# Nanobody substitutions against a Methylobacterium protein

The target is a Methylobacterium protein of unassigned function, possibly a single domain of it.

Target sequence: MTGGTISFAEARRRLDEAHAAEMKRGLELIGGIVRQVAEAQGITVEDARTLMAPKIAEQIAAMNELHRLAVIDLEVLAEEGPNPRDM

Starting nanobody, numbered sequentially along the chain: QVQLVETGGGLVQPGGSLRLSCAASGFTFSLSSMGWARQVPGKGLEWVSYIFAGGVEFYQDSVKGRFTISRDNAKSTVYLQMNSLKPEDTAVYYCATVNVDPSTGRRRISWGQGTQVTVSS

This is the structural model for those sequences.
Amino acid sequence: MTGGTISFAEARRRLDEAHAAEMKRGLELIGGIVRQVAEAQGITVEDARTLMAPKIAEQIAAMNELHRLAVIDLEVLAEEGPNPRDM
Amino acid sequence: QVQLVETGGGLVQPGGSLRLSCAASGFTFSLSSMGWARQVPGKGLEWVSYIFAGGVEFYQDSVKGRFTISRDNAKSTVYLQMNSLKPEDTAVYYCATVNVDPSTGRRRISWGQGTQVTVSS
């Protein structure tokens, strides 16, 4: 009776919600690191953020890319899910 | 070429534990989704657990709280920790991933050969 069949729409919402939570947490972590750099270098937080901008952009892009790949994979799993003939 | 090799299956008593491993090669492991499906004798194949790129985990209801999926990107390995095993968990367990088929350019599921798990007195 109970299967483990995943509704694509429900699974997509969970992936999107997890992504939003990871982005929020990641941006908070980045903010903490920027403040640590500012203190260590004796510069303002704004200047530290400017110096770190390329690395910050790379981290944001990486988080977004992982989400994009997960969404694509979910579509494949929904279309090609377990089938005895495929084994 | 994608290769998935499952290990860690065996015979275990009810209530016992077992850890399955799936060593992967032939694709960029850290960007892929990985999971486990099982085939219970006389039944079709069903998803057990899946971990997506970025770390989101899914579990079928019958294994929630007992099984834990994890991955180690440095070792290109996905794990399934199975605790509180029951006779109904007896099955061949298959590792799976979604990756690009180089001949078509489309994403497809690739499967391992499977490992037998038997839970019996």

All structures and binding effects described here are computed predictions, not laboratory measurements.

## 1. Positions 52, 58 and 107

Binding of this nanobody to the target, given F to L at position 52, F to A at position 58 and R to V at position 107, is predicted to drop sharply. The variant cannot be placed reliably. In the starting design, F52 of CDR2 lies against target L15, A70, D73, L74 and L77, and F58 covers target I6, A11 and R14. R107 of CDR3 touches target I72 and forms a salt bridge with D73. Two rings and a charge pair disappear together, so no single substitution can be blamed. The starting design is retained.

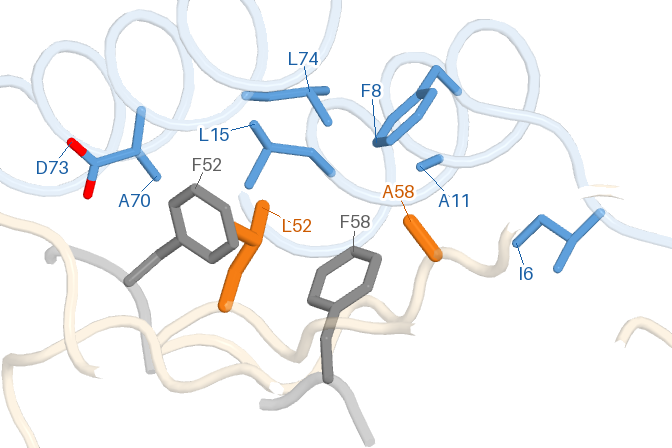
F to L at position 52 and F to A at position 58, with old side chains in gray, new ones in orange and target residues, including I6, A11, L15 and L74, in blue. Dashes in these pictures mark polar contacts in a single prediction; the text counts only contacts that most of the models share.

## 2. Position 52

As a result of F to Y at position 52, predicted affinity is reduced. Tyrosine meets the same target residues as phenylalanine, so the contacts alone do not explain the loss. Its hydroxyl may be poorly accommodated in this largely nonpolar patch. The substitution is dropped.

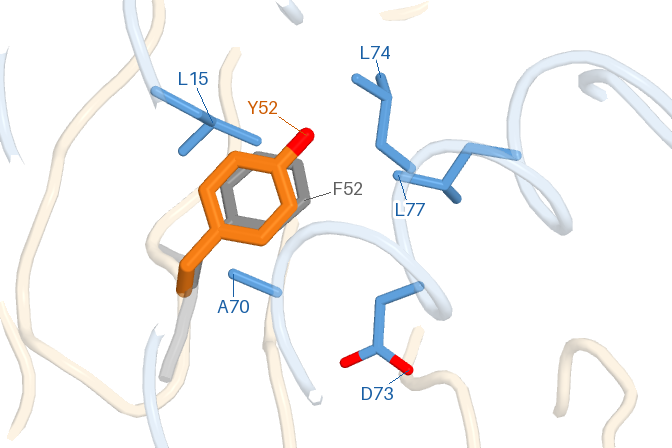
F to Y at position 52, with target L15, A70, D73, L74 and L77.

## 3. Position 30

With S to V at position 30, interaction with the target is expected to be essentially unaffected. Neither side chain at this CDR1 position makes a lasting contact, and a new touch between binder Q60 and target G4 brings no evident benefit. The starting design remains the best design so far.

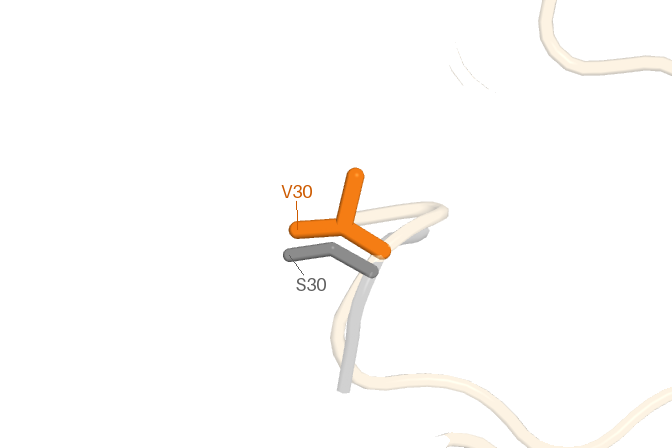
S to V at position 30, with no target residue near enough to be drawn.

## 4. Position 31

For L to D at position 31, the computed call is no real difference. Both residues only graze target L69, which suggests that this CDR1 position is peripheral enough to tolerate a charge. Binder Q60 gains a hydrogen bond to the backbone of target G4, while binder S33 loses its backbone hydrogen bond to target D73. The substitution is not kept.

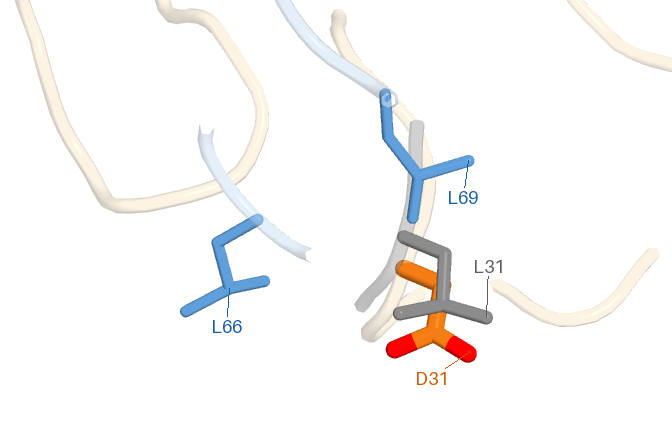
L to D at position 31, with target L66 and L69.

## 5. Position 58

The predicted effect of F to K at position 58 on binding is strongly negative. No dependable pose is obtained. The substitution removes the ring covering target I6, A11 and R14 and would bring a positive charge close to that arginine, so repulsion plausibly compounds the lost packing. The starting design stands.

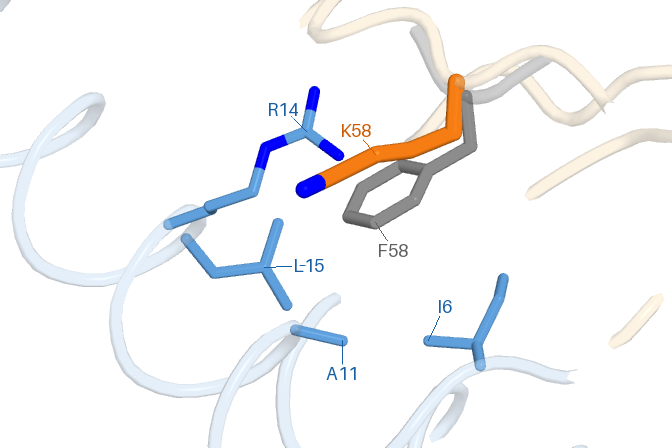
F to K at position 58, laid onto the earlier design's pose, with target I6, A11, R14 and L15.

## 6. Position 50

The verdict on Y to F at position 50 is a gain in predicted binding. At this CDR2 position, tyrosine touches only target L77, whereas phenylalanine also reaches I6. Removing the hydroxyl probably lets the ring settle between these nonpolar side chains. Binder I109 picks up target V76, although binder F58 leaves I6 and S33 loses its backbone hydrogen bond to target D73. This variant becomes the best design so far.

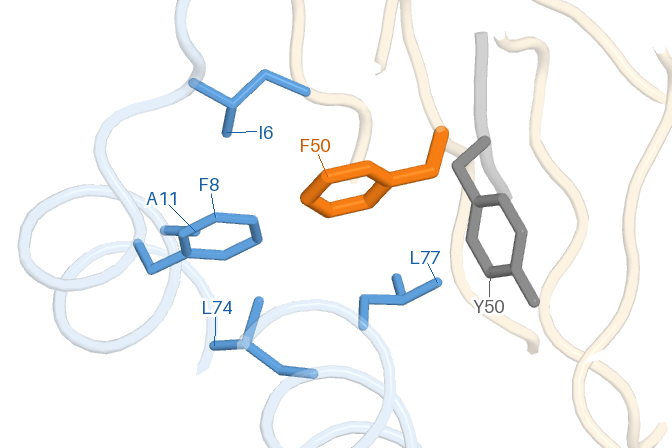
Y to F at position 50, with target I6, F8, A11, L74 and L77.

## 7. Position 98

Modelled binding, given V to F at position 98, drops. Both side chains at this CDR3 position contact target D73, V76 and L77, so the larger ring finds no new partner. Binder F52 loses contact with D73, while F58 gains target E10. The extra bulk may disturb a site that valine already fills, and V98 is retained.

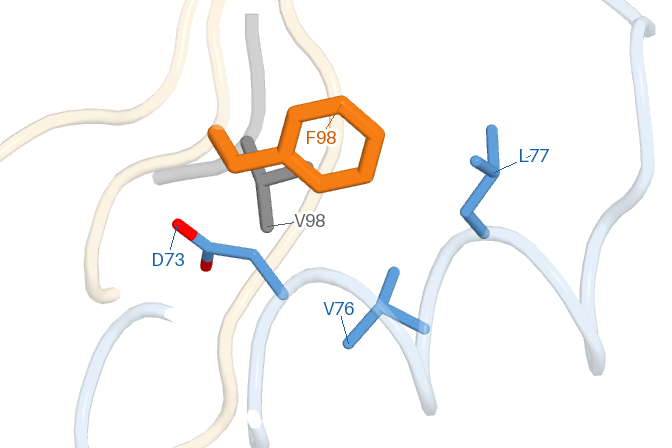
V to F at position 98, with target D73, V76 and L77.

## 8. Positions 52, 58 and 98

As a result of F to M at position 52, F to I at position 58 and V to K at position 98, much of the predicted affinity is lost. The complex has no reliable arrangement. The rings facing target L15, A70 and L74 and target A11 and R14 are both removed. Lysine could in principle pair with target D73, but would also place a charge beside V76 and L77. These effects cannot be separated, and none of the substitutions is kept.

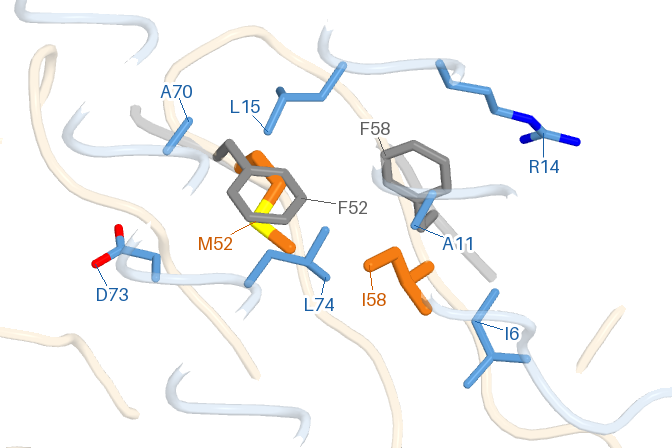
F to M at position 52 and F to I at position 58, with target residues including A11, R14, L15, A70 and L74.

## 9. Position 109

With I to L at position 109, interaction with the target is predicted to be favoured. This CDR3 residue keeps its contacts with target L77 and E80, gives up V76 and gains a backbone hydrogen bond with E80. Binder W47 loses contact with target G81. Moving the side-chain branch away from the backbone may ease the approach to E80 in this setting. L109 joins F50 in the best design so far.

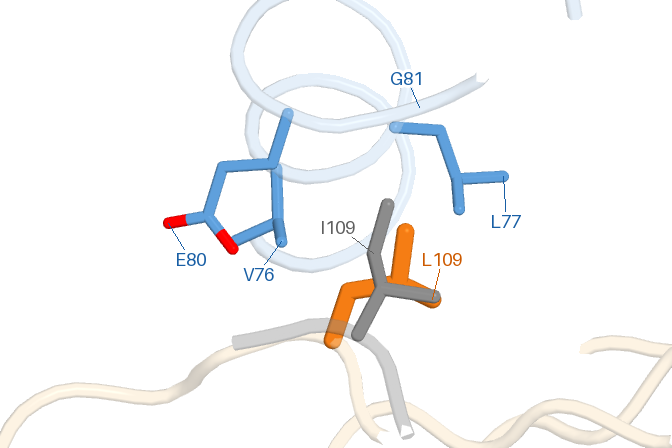
I to L at position 109, with target V76, L77, E80 and G81.

## 10. Positions 33, 53 and 58

For S to T at position 33, A to P at position 53 and F to E at position 58, the computed call is better binding. In CDR1, T33 preserves serine's hydrogen bond and packing with target D73. In CDR2, P53 rests on target A70, whereas alanine only brushed L66. E58 keeps target A11, gives up I6 and forms a salt bridge with R14.

Elsewhere, binder F50 gains contact with I6, and W47 regains target G81 and hydrogen-bonds to the backbone of L77. Binder F52 loses target D73, and E57 loses a backbone hydrogen bond with R14. Charge pairing at position 58 would fit the earlier lysine result, but no substitution is isolated here. All three are carried forward.

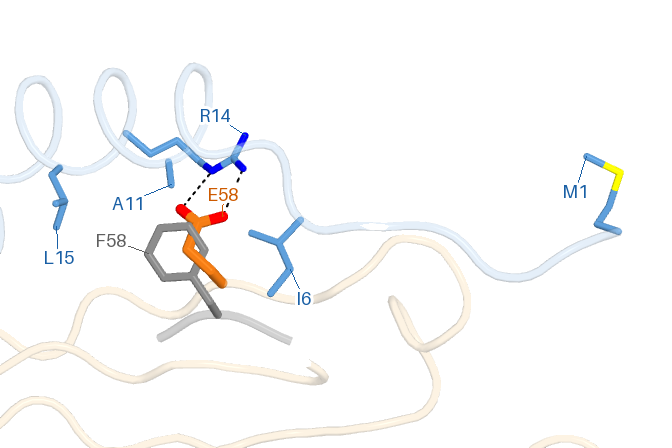
F to E at position 58, with target M1, I6, A11, R14 and L15.

## 11. Positions 33, 50 and 52

The predicted effect of T to I at position 33, F to Y at position 50 and F to Y at position 52 is strongly negative. No trustworthy pose emerges. Isoleucine lacks the hydroxyl that bonds to target D73, while the tyrosines add hydroxyls to rings facing mostly nonpolar residues such as target F8, L15 and L77. Tyrosine fares worse than phenylalanine at each position in steps 2 and 6, but the share due to isoleucine is unknown. The step 10 design is retained.

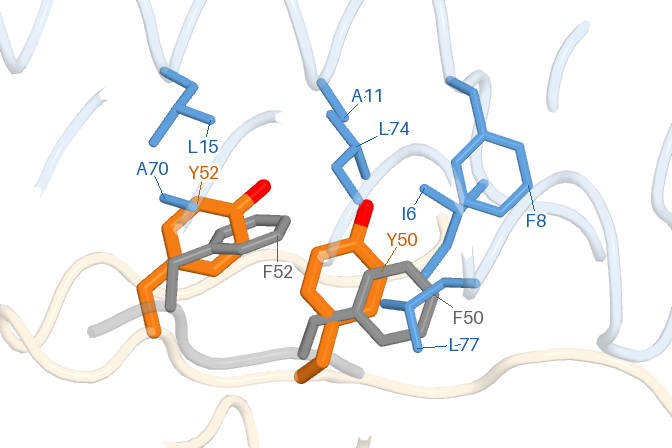
F to Y at positions 50 and 52, with target residues including I6, F8, L15, L74 and L77.

## 12. Position 32

The verdict on S to I at position 32 is a loss in predicted binding. Serine in CDR1 lightly touches target D73, and isoleucine makes no persistent contact. Binder W47 gains target I6, while Y94 loses target M87. These small changes do not clearly explain the result, though a bulkier residue might distort the loop beside T33. S32 stays.

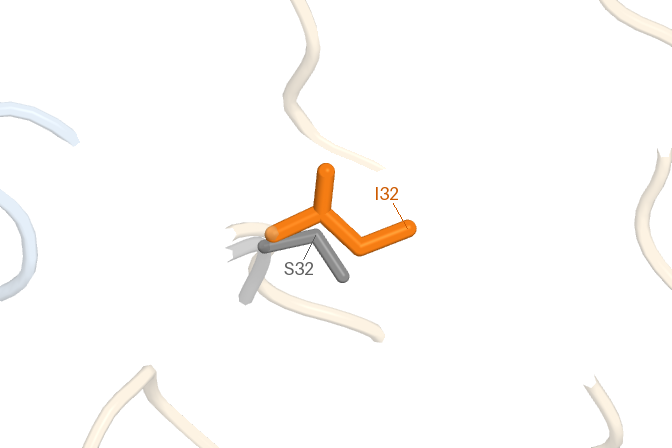
S to I at position 32, with no target residue near enough to be drawn.

## 13. Position 108

Binding, given R to Y at position 108, is expected to drop. This CDR3 arginine forms a salt bridge with target E80 in the starting design, but only skims V76 and E80 in the best design so far. Tyrosine holds neither contact, and the neighbouring binder R107 trades target L69 for V76. A positive charge near E80 may help even without a steady bridge. R108 is kept.

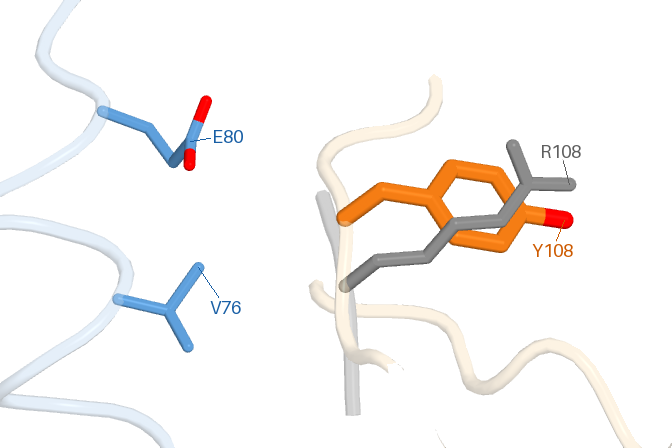
R to Y at position 108, with target V76 and E80.

## 14. Position 50

As a result of F to M at position 50, predicted affinity is neither appreciably gained nor lost. Methionine reaches the same target I6, F8 and L77, suggesting that nonpolar reach matters more here than aromaticity. Binder W47 gains target I6, and Y94 loses target M87. F50 remains in place.

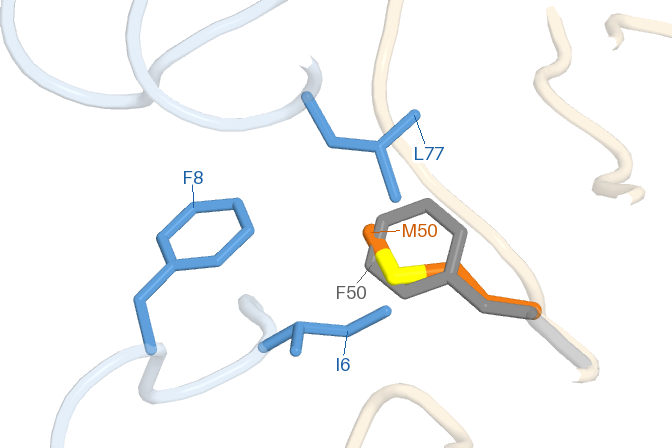
F to M at position 50, with target I6, F8 and L77.

## 15. Position 109

With L to I at position 109, modelled interaction with the target is largely unaffected. Isoleucine loses the backbone hydrogen bond with target E80 but adds packing against V76 and L77, which may compensate. The advantage of leucine in step 9 therefore seems to depend on the surrounding design. L109 is retained.

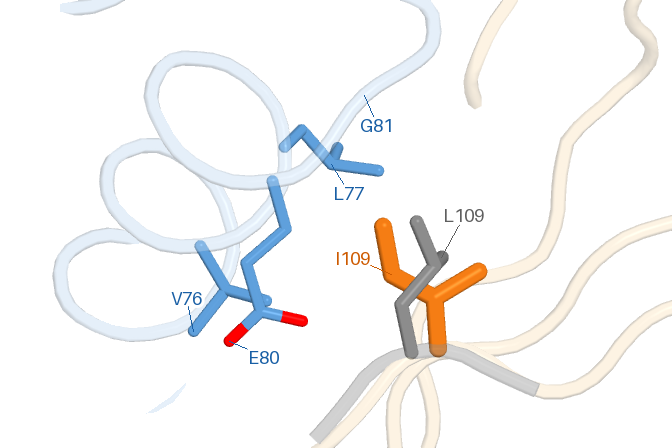
L to I at position 109, with target V76, L77, E80 and G81.

## 16. Positions 50, 58 and 109

For F to L at position 50, E to Q at position 58 and L to G at position 109, the computed call is much worse binding. The pose shifts. L50 keeps target F8 but loses I6 and L77. Q58 touches target R14 without a salt bridge and loses A11. G109 retains the backbone hydrogen bond with target E80 but has no side chain to pack there.

Binder W47 loses its hold on target L77's backbone and on G81, and L31 leaves target L69. New contacts of binder W47 with target F8 and binder W111 with G81 evidently do not compensate. Individual contributions are unresolved, and the variant is discarded.

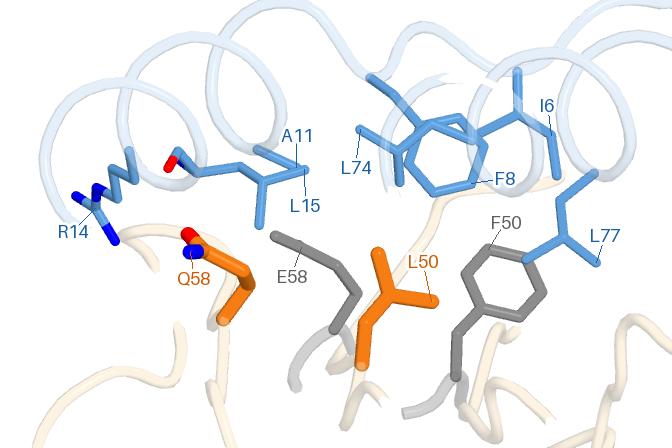
F to L at position 50 and E to Q at position 58, with target residues including I6, F8, A11, R14 and L77.

## The resulting design

The best design overall comes from step 10 and differs from the start by T33, F50, P53, E58 and L109. Its predicted binding is far better than that of the starting design, although confidence in the modelled interface is only moderate.

Final sequence: QVQLVETGGGLVQPGGSLRLSCAASGFTFSLSTMGWARQVPGKGLEWVSFIFPGGVEEYQDSVKGRFTISRDNAKSTVYLQMNSLKPEDTAVYYCATVNVDPSTGRRRLSWGQGTQVTVSS

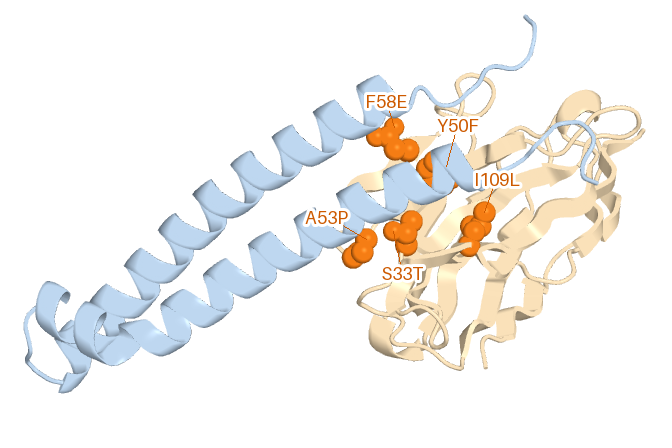
The whole final complex, with the target in pale blue, the binder in pale orange and side chains that differ from the start as orange spheres.

## What the predictions favour

The predictions favour nonpolar binder side chains against the target's hydrophobic surface. Position 50 suits phenylalanine or methionine, reaching target I6, F8 and L77. Position 52 suits phenylalanine against target L15, A70, L74 and L77. Compact valine at position 98 covers target V76 and L77, and either leucine or isoleucine serves at position 109 beside target E80. Binder framework residues L45, W47 and W111 pack around target P82, though they are not varied here.

The best design also answers the target's charges. Binder T33 hydrogen-bonds to target D73, R107 pairs with the same aspartate, E58 pairs with target R14, and R108 lies near target E80. Support for T33, P53 and E58 comes only from their joint introduction.

The predictions argue against tyrosine at positions 50, 52 and 108, lysine at 58, phenylalanine at 98 and isoleucine at 32. Combinations that strip several packing or charge contacts at once fare poorly, while the substitutions tried at peripheral positions 30 and 31 make little difference.